The target is LeuO, an HTH-type transcriptional regulator from Enterobacteriaceae.

Target sequence: MAKLYELKKFDLNLLVVFECIYQHLSISQAARTLFITPSAVSQSLQRLRNQLNDPLFIRSGKGMSPTTLAVNLHRHLEKKPQPAGADD

Starting minibinder sequence: SSPPESRLVAAIRLAILILAGMFAKADTAEERRELAEEAHESLVRRGFELADQMVVSAGDESLRPELRRAVERELALGPDVVLDEYRRQN

In silico complex, binder last:
């Protein structure tokens, strides 16, 4: 039941930001691609972190790295749903 | 497809994935169907809002029919778009 309120607050813009960060592994490059400020990208990522209770991206010694959850979310995007009646 | 369309579609598909995962806490199939109906309604509304925002951000009104059509296409199955994903996860 508490999850119903989370459904109603869900913001698709946060997922656009997530995928763009994933593709570039860079706040700055995602910001340029989306035509928004790096601060707005960071704020969007923080909101998504709070909603999913996961950092999604963390600094590693050589840059930004996705967490396991972030990898799994992105991987599911690569699987396109089949149309009704499609053969295997 | 255009880069704005690809980003919109990706966002909708991620939302379906995440929302379907939340249904694991529903106790009955009836509760899951109710959540799927609400999720679908929210996705349609939010999807059109996002499409319109992306048109404004890109400064290109010719994108509007394309992006709104992409929302319709991705959500055409109604609540089943989310329930099918729930079944795939379980």
């Amino acid at each position: 039941m508490a999850k119903l309120y989370e459904l109603k607050k869900f913001d698709l813009n946060l997922l656009v930001v997530f995928e763009c960060i994933y593709q570039h592994l860079s706040i700055s490059q995602a910001a340029r691609t989306l035509f928004i400020t790096p601060s707005a990208v960071s704020q969007s990522l923080q909101r998504l972190r709070n909603q999913l209770n996961d950092p999604l991206f963390i600094r590693s010694g050589k840059g930004m790295s996705p967490t396991t959850l972030a990898v799994n979310l992105h991987r599911h995007l690569e699987k396109k749903p089949q149309p009704a009646g499609a053969d295997d | 497809s255009s880069p704005p369309e690809s980003r919109l579609v990706a966002a909708i598909r991620l939302a379906i994935l995440i929302l379907a995962g939340m249904f694991a806490k529903a106790d009955t199939a009836e509760e899951r169907r109710e959540l799927a109906e609400e999720a679908h309604e929210s996705l349609v509304r939010r999807g059109f809002e996002l499409a319109d925002q992306m048109v404004v951000s890109a400064g290109d009104e010719s994108l509007r029919p394309e992006l709104r059509r992409a929302v319709e296409r991705e959500l055409a199955l109604g609540p089943d778009v989310v329930l099918d994903e729930y079944r795939r996860q379980n």

Every structure and every effect on binding described here is a computed prediction, not a measurement.

## Round 1: S6D

Is the target predicted to be bound less tightly after the binder swap S6D?

Result: Yes, less tightly. S6, in the binder's first helix, has no stable contact with the target, and with aspartate there the complex cannot be modelled reliably. The contacts do not explain the loss, and the starting design stays.

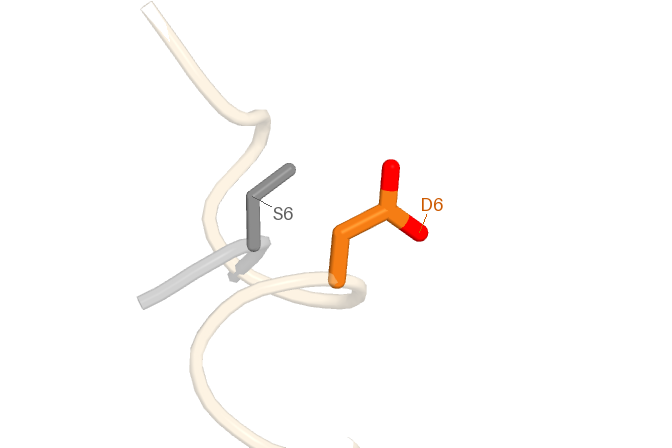
S6D, with the old side chain gray and the new one orange; target residues, blue in close-ups, are too distant to appear. Throughout, dashed lines are the polar contacts of just the one model drawn; some don't hold up in repeat predictions, and the text doesn't count them.

## Round 2: L17R and K25E

Does pairing L17R with K25E improve predicted binding?

Result: No, it makes it worse. The binder's L17 rests against target L73 and H76, and its loop residue K25 against target K3. The variant has no dependable placement. Putting a charge into the nonpolar contact at 17 may be costly, but either swap could be responsible.

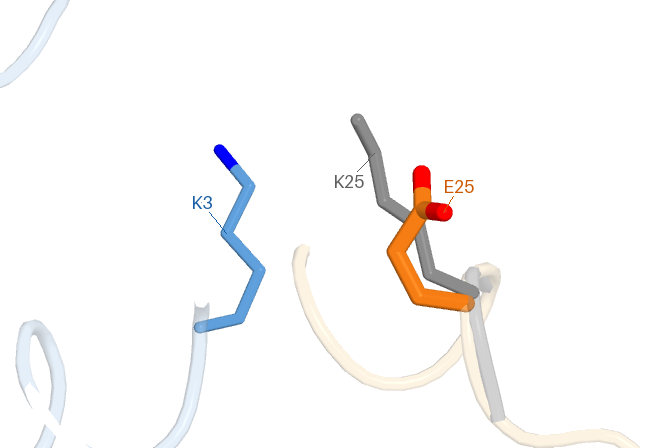
K25E beside target K3, with the variant laid onto the earlier pose.

## Round 3: R7A and A10I

Is the computed effect of R7A with A10I on affinity positive, negative, or null?

Result: Negative. In the binder's first helix, R7 lies against target V16 and L34, and A10 against target L77. Alanine gives up reach, while branched isoleucine needs more room. Either might matter, but the new complex is too uncertain to tell.

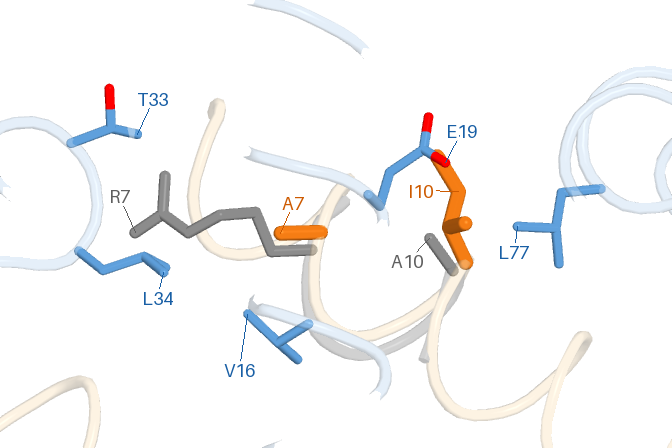
R7A and A10I with target V16, E19, T33, L34 and L77.

## Round 4: L17K and L35A

Would you expect L17K with L35A to be a gain or a loss for binding?

Result: Seemingly a large loss, by prediction. Binder L17 again takes a positive charge beside target L73 and H76, while L35, in the second helix, only grazes target L4 and L7 before being shortened. No reliable pose emerges. Two setbacks suggest that position 17 prefers a nonpolar residue, though neither tests it alone.

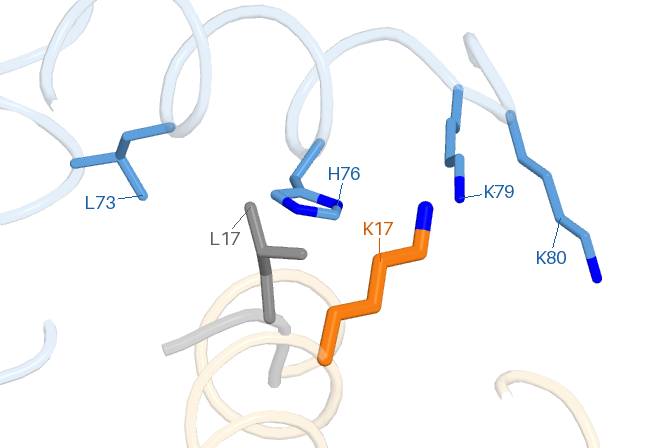
L17K with target L73, H76, K79 and K80.

## Round 5: A11L and E38V

True or false: relative to the starting design, A11L with E38V is predicted to favor binding.

Result: True, by a wide margin. Binder A11 touches target L15 and V16; leucine there touches L15 and L77, bridging two target helices. On the binder's second helix, E38 hardly reaches target L4 and K8, whereas valine settles against both.

Both swaps plausibly help by covering nonpolar surface, which includes the carbon stem of a lysine, but their shares cannot be separated. Other contacts shift too: binder L14 trades target F18 for H76, and binder L17 leaves target L73. This becomes the best design so far.

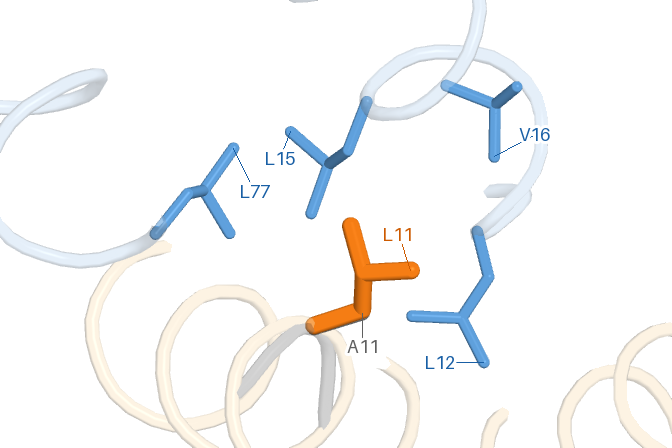
A11L with target L12, L15, V16 and L77, the old binder laid onto the new pose.

## Round 6: A15Y and M22T

Should we expect the target to be bound less tightly after A15Y and M22T?

Result: Yes, far less tightly in the prediction. Binder A15 sits against target F10 and L12, and binder M22 against target L7 and Q51. Tyrosine may be too large for the first site and threonine too short for the second, though there is no trustworthy structure to check.

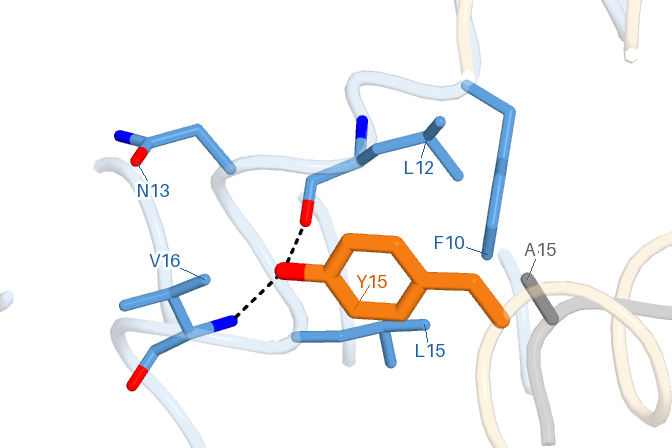
A15Y among target F10, L12, N13, L15 and V16.

## Round 7: R13V and V38Q

Do R13V and V38Q improve modelled binding?

Result: No, they make it much worse. Binder R13 touches target P81 and hydrogen-bonds to the backbone of Q82, a bond that valine's side chain cannot make. V38Q brings a polar amide to the contact with target L4 and K8. Both are plausible costs, and the variant cannot be placed with confidence.

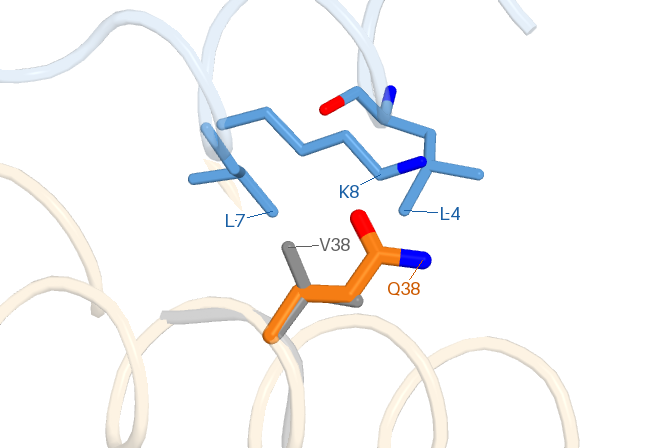
V38Q with target L4, L7 and K8, the variant laid onto the earlier pose.

## Round 8: L14I and G47Y

Is the predicted effect of L14I with G47Y on affinity positive, negative, or null?

Result: Strongly negative. Binder L14 nestles among target L15, L73, H76 and L77, while G47, on the binder's second helix, just brushes target L12. Isoleucine branches closer to the backbone, and tyrosine adds a ring where there was no side chain. Poor fit is possible at either site, but the new pose is unresolved.

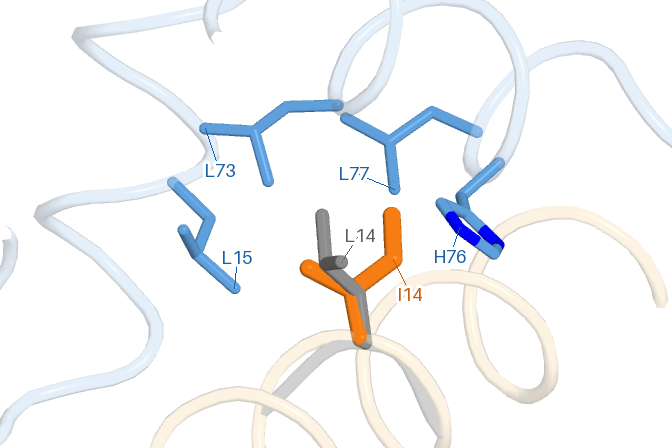
L14I with target L15, L73, H76 and L77, the variant laid onto the earlier pose.

## Round 9: L14H and D27W

In your view, is L14H with D27W a predicted gain or loss for binding?

Result: Seemingly a large loss. Histidine brings a polar ring to the leucine-rich pocket around binder L14, and tryptophan cannot keep the salt bridge from the binder's loop residue D27 to target K3. With no reliable complex, the blame cannot be divided.

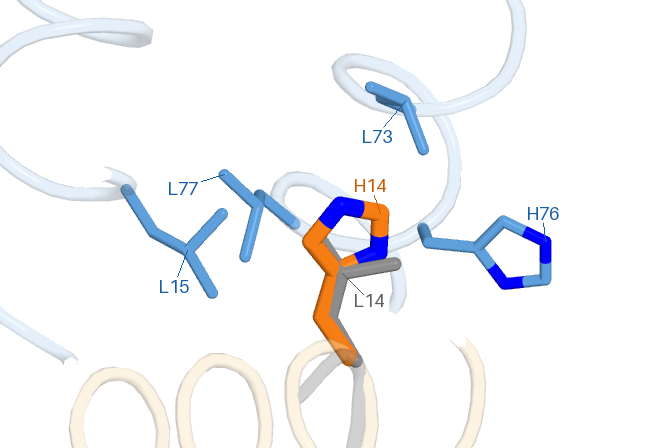
L14H with target L15, L73, H76 and L77, the variant laid onto the earlier pose.

## Round 10: S6D and A15G

True or false: relative to the best design so far, S6D with A15G is expected to favor binding.

Result: True. Binder S6 only skims target P81, but aspartate lies against K80 and P81 and forms a salt bridge with K80. Glycine at binder position 15 gives up alanine's packing on target F10 and L12, leaving faint contact with those two and L15.

The charge pair is an attractive explanation, yet S6D alone loses in round 1. Its value may depend on the swaps made since, or glycine may supply the gain. Both swaps are carried forward.

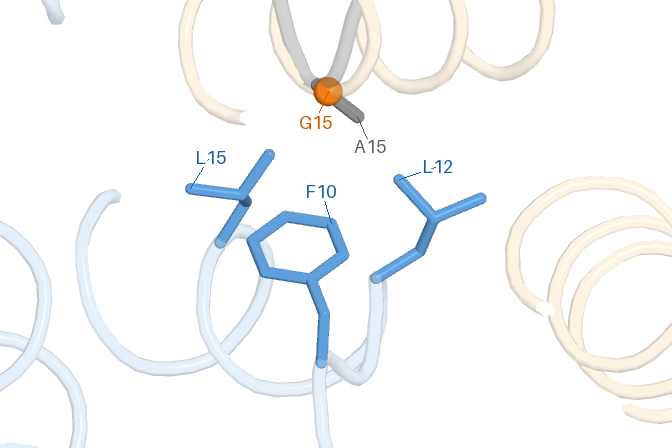
A15G with target F10, L12 and L15.

## Round 11: L14V and L19V

Will the modelled target be bound less tightly after L14V and L19V?

Result: No, about equally tightly. Binder V14 loses target L73 but keeps L15, H76 and L77, and binder V19 retains leucine's partners, target L7 and F10. Smaller nonpolar residues appear adequate here, which hints that G47Y is the costlier swap in round 8. Neither valine is kept.

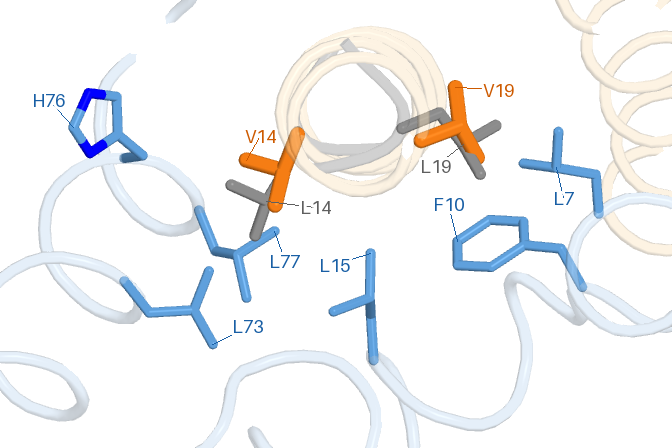
L14V and L19V with target L7, F10, L15, L73, H76 and L77.

## Round 12: A10L and L14G

Does A10L with L14G improve computed binding?

Result: No, it makes it worse. Leucine at binder position 10 keeps target L77 and adds K79 and P81. Glycine at 14, however, loses target L73 and H76 and scarcely meets L15 and L77. The added contact probably fails to repay an emptied pocket.

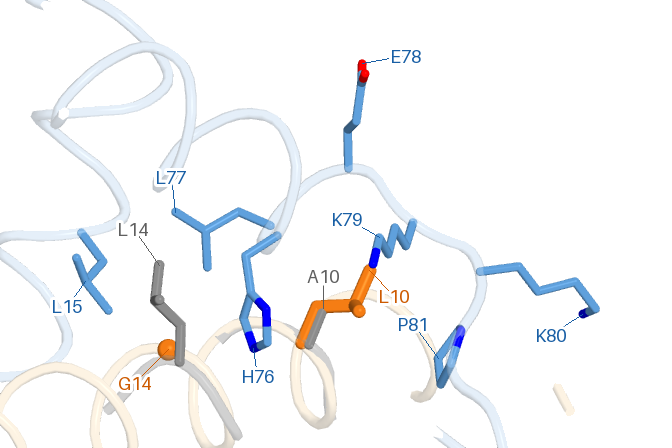
A10L and L14G with target L15 and H76 through P81.

## Round 13: D6S and L14M

Is the expected effect of D6S with L14M on affinity positive, negative, or null?

Result: Strongly negative. Serine at binder position 6 gives up target K80 and P81, salt bridge included, and binder R13 loses its hydrogen bond to target Q82. Methionine at 14 keeps all of leucine's partners. The contacts point toward D6S, although a cost from the more flexible methionine cannot be excluded.

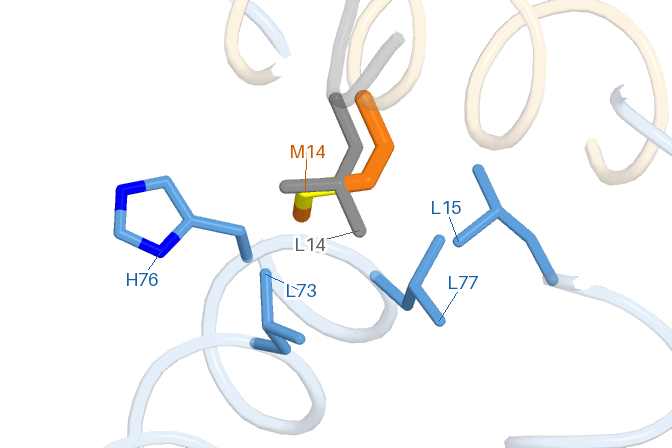
L14M with target L15, L73, H76 and L77.

## Round 14: D6R and L17Q

Would you call D6R with L17Q a gain or a loss for predicted binding?

Result: Seemingly a large loss. Arginine replaces the salt bridge to target K80 with two positive charges close together. Glutamine at binder position 17 only grazes target H76, where leucine packs. Repulsion and looser packing may both contribute.

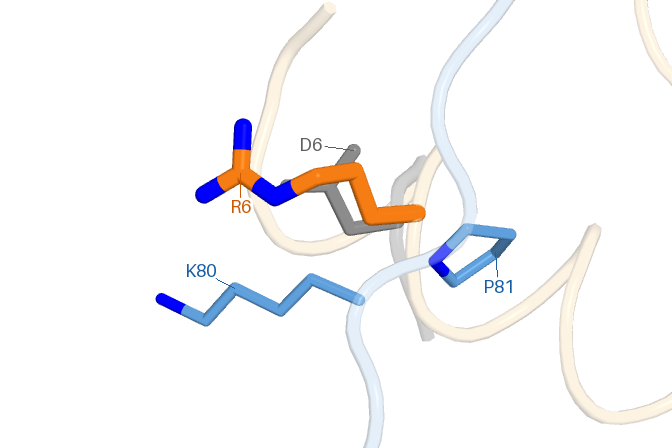
D6R beside target K80 and P81.

## Round 15: M22Y and L43Y

True or false: relative to the best design so far, M22Y with L43Y is predicted to favor binding.

Result: False; it is predicted to disfavor binding strongly. Binder M22 touches target L7 and Q51, but tyrosine there finds no lasting partner. On the binder's second helix, Y43 keeps target L12, adds F10 and D11, and hydrogen-bonds to the L12 backbone. Meanwhile, binder L17 loses target H76, so the larger rings may disturb the fit elsewhere.

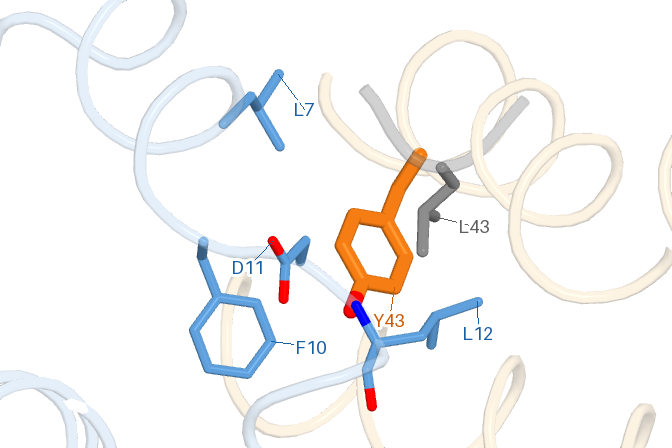
L43Y with target L7, F10, D11 and L12.

## Round 16: L19V

Is the target predicted to be bound less tightly after L19V alone?

Result: No, about equally tightly. As in round 11, valine on the binder's first helix covers target L7 and F10 just as leucine does, suggesting that this patch accepts either size. The best design so far keeps L19.

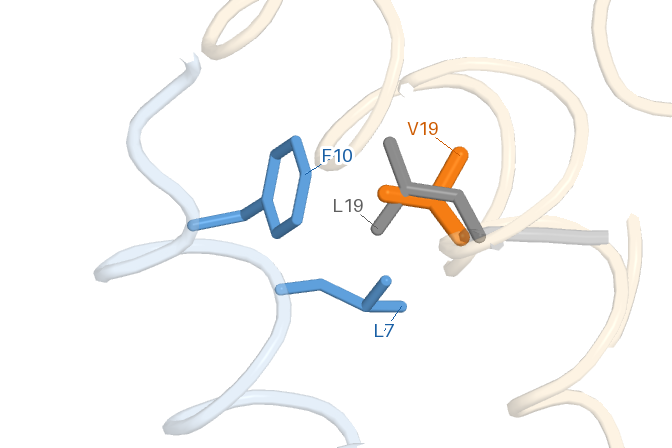
L19V with target L7 and F10.

## Round 17: L35H and V38A

Do L35H and V38A improve modelled binding?

Result: No, they are roughly neutral. Histidine at binder position 35 keeps target L7 and adds L4, while alanine at 38 loses target L4 and L7 and keeps only K8. One may compensate for the other, since they sit a helical turn apart. Neither is carried forward.

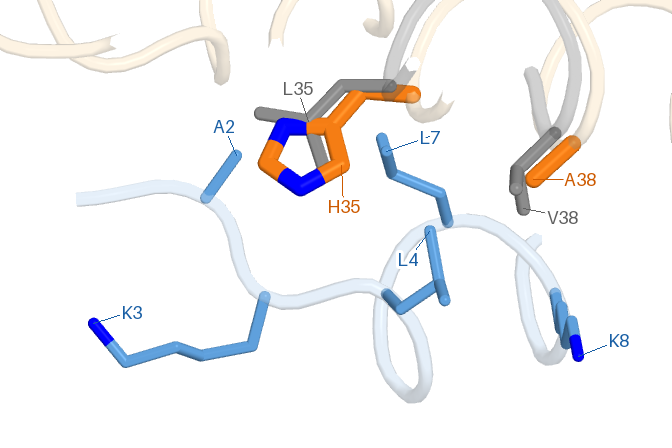
L35H and V38A with target A2, K3, L4, L7 and K8.

## Round 18: R46S

Is the computed effect of R46S on affinity positive, negative, or null?

Result: Positive. On the binder's second helix, R46 lies against target D11 and L12 and hydrogen-bonds to the backbone of F10. Serine keeps that packing and bonds to the L12 backbone instead, while binder S42 gains a bond to the backbone of target K8.

A short polar side chain may let the helix sit better against this stretch of the target. The swap is kept, even though binder I18 loses target F10 and binder E49 comes near the like-charged target D11.

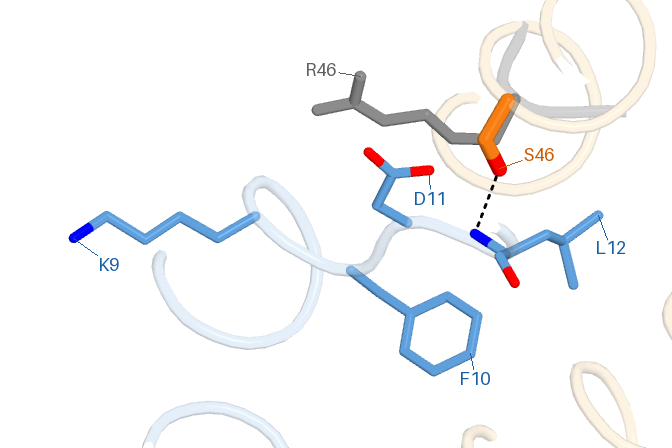
R46S with target K9, F10, D11 and L12.

## What the predictions favor

The best design overall carries S6D, A11L, A15G, E38V and R46S. It is predicted to bind far better than the start, with a confidently modelled interface.

Final sequence: SSPPEDRLVALIRLGILILAGMFAKADTAEERRELAEVAHESLVRSGFELADQMVVSAGDESLRPELRRAVERELALGPDVVLDEYRRQN

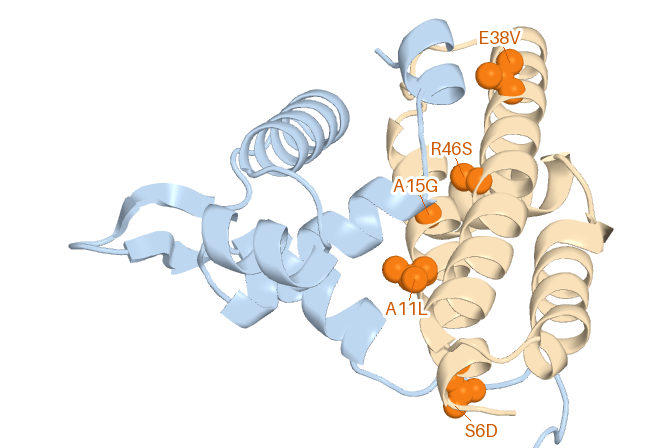
The whole final complex, with the target pale blue, the binder pale orange and side chains that differ from the start as orange spheres.

The predictions favor a nonpolar face on the binder's first helix. Binder L11 and L14 cover the patch around target L15 and L77, binder L17 meets target H76, and binder I18 meets target L15 and L52. Binder L19 and M22, with L35 and V38 from the second helix, cover the patch around target L4, L7 and F10. Valine is tolerated at binder positions 14 and 19.

Around this core, the favored binder has aspartate at 6 near target K80, at least alongside the other retained swaps, and a tiny residue at 15. Serine is preferred to arginine at 46, where it joins binder R13, S42 and R45 in hydrogen-bonding to the target's backbone.

The predictions disfavor binders with a positive charge at 6, glycine or histidine at 14, charged or polar residues at 17, glutamine at 38, or tyrosine at 15, 22, 43 or 47. These warnings all come from paired swaps, so each remains an inference about its own position.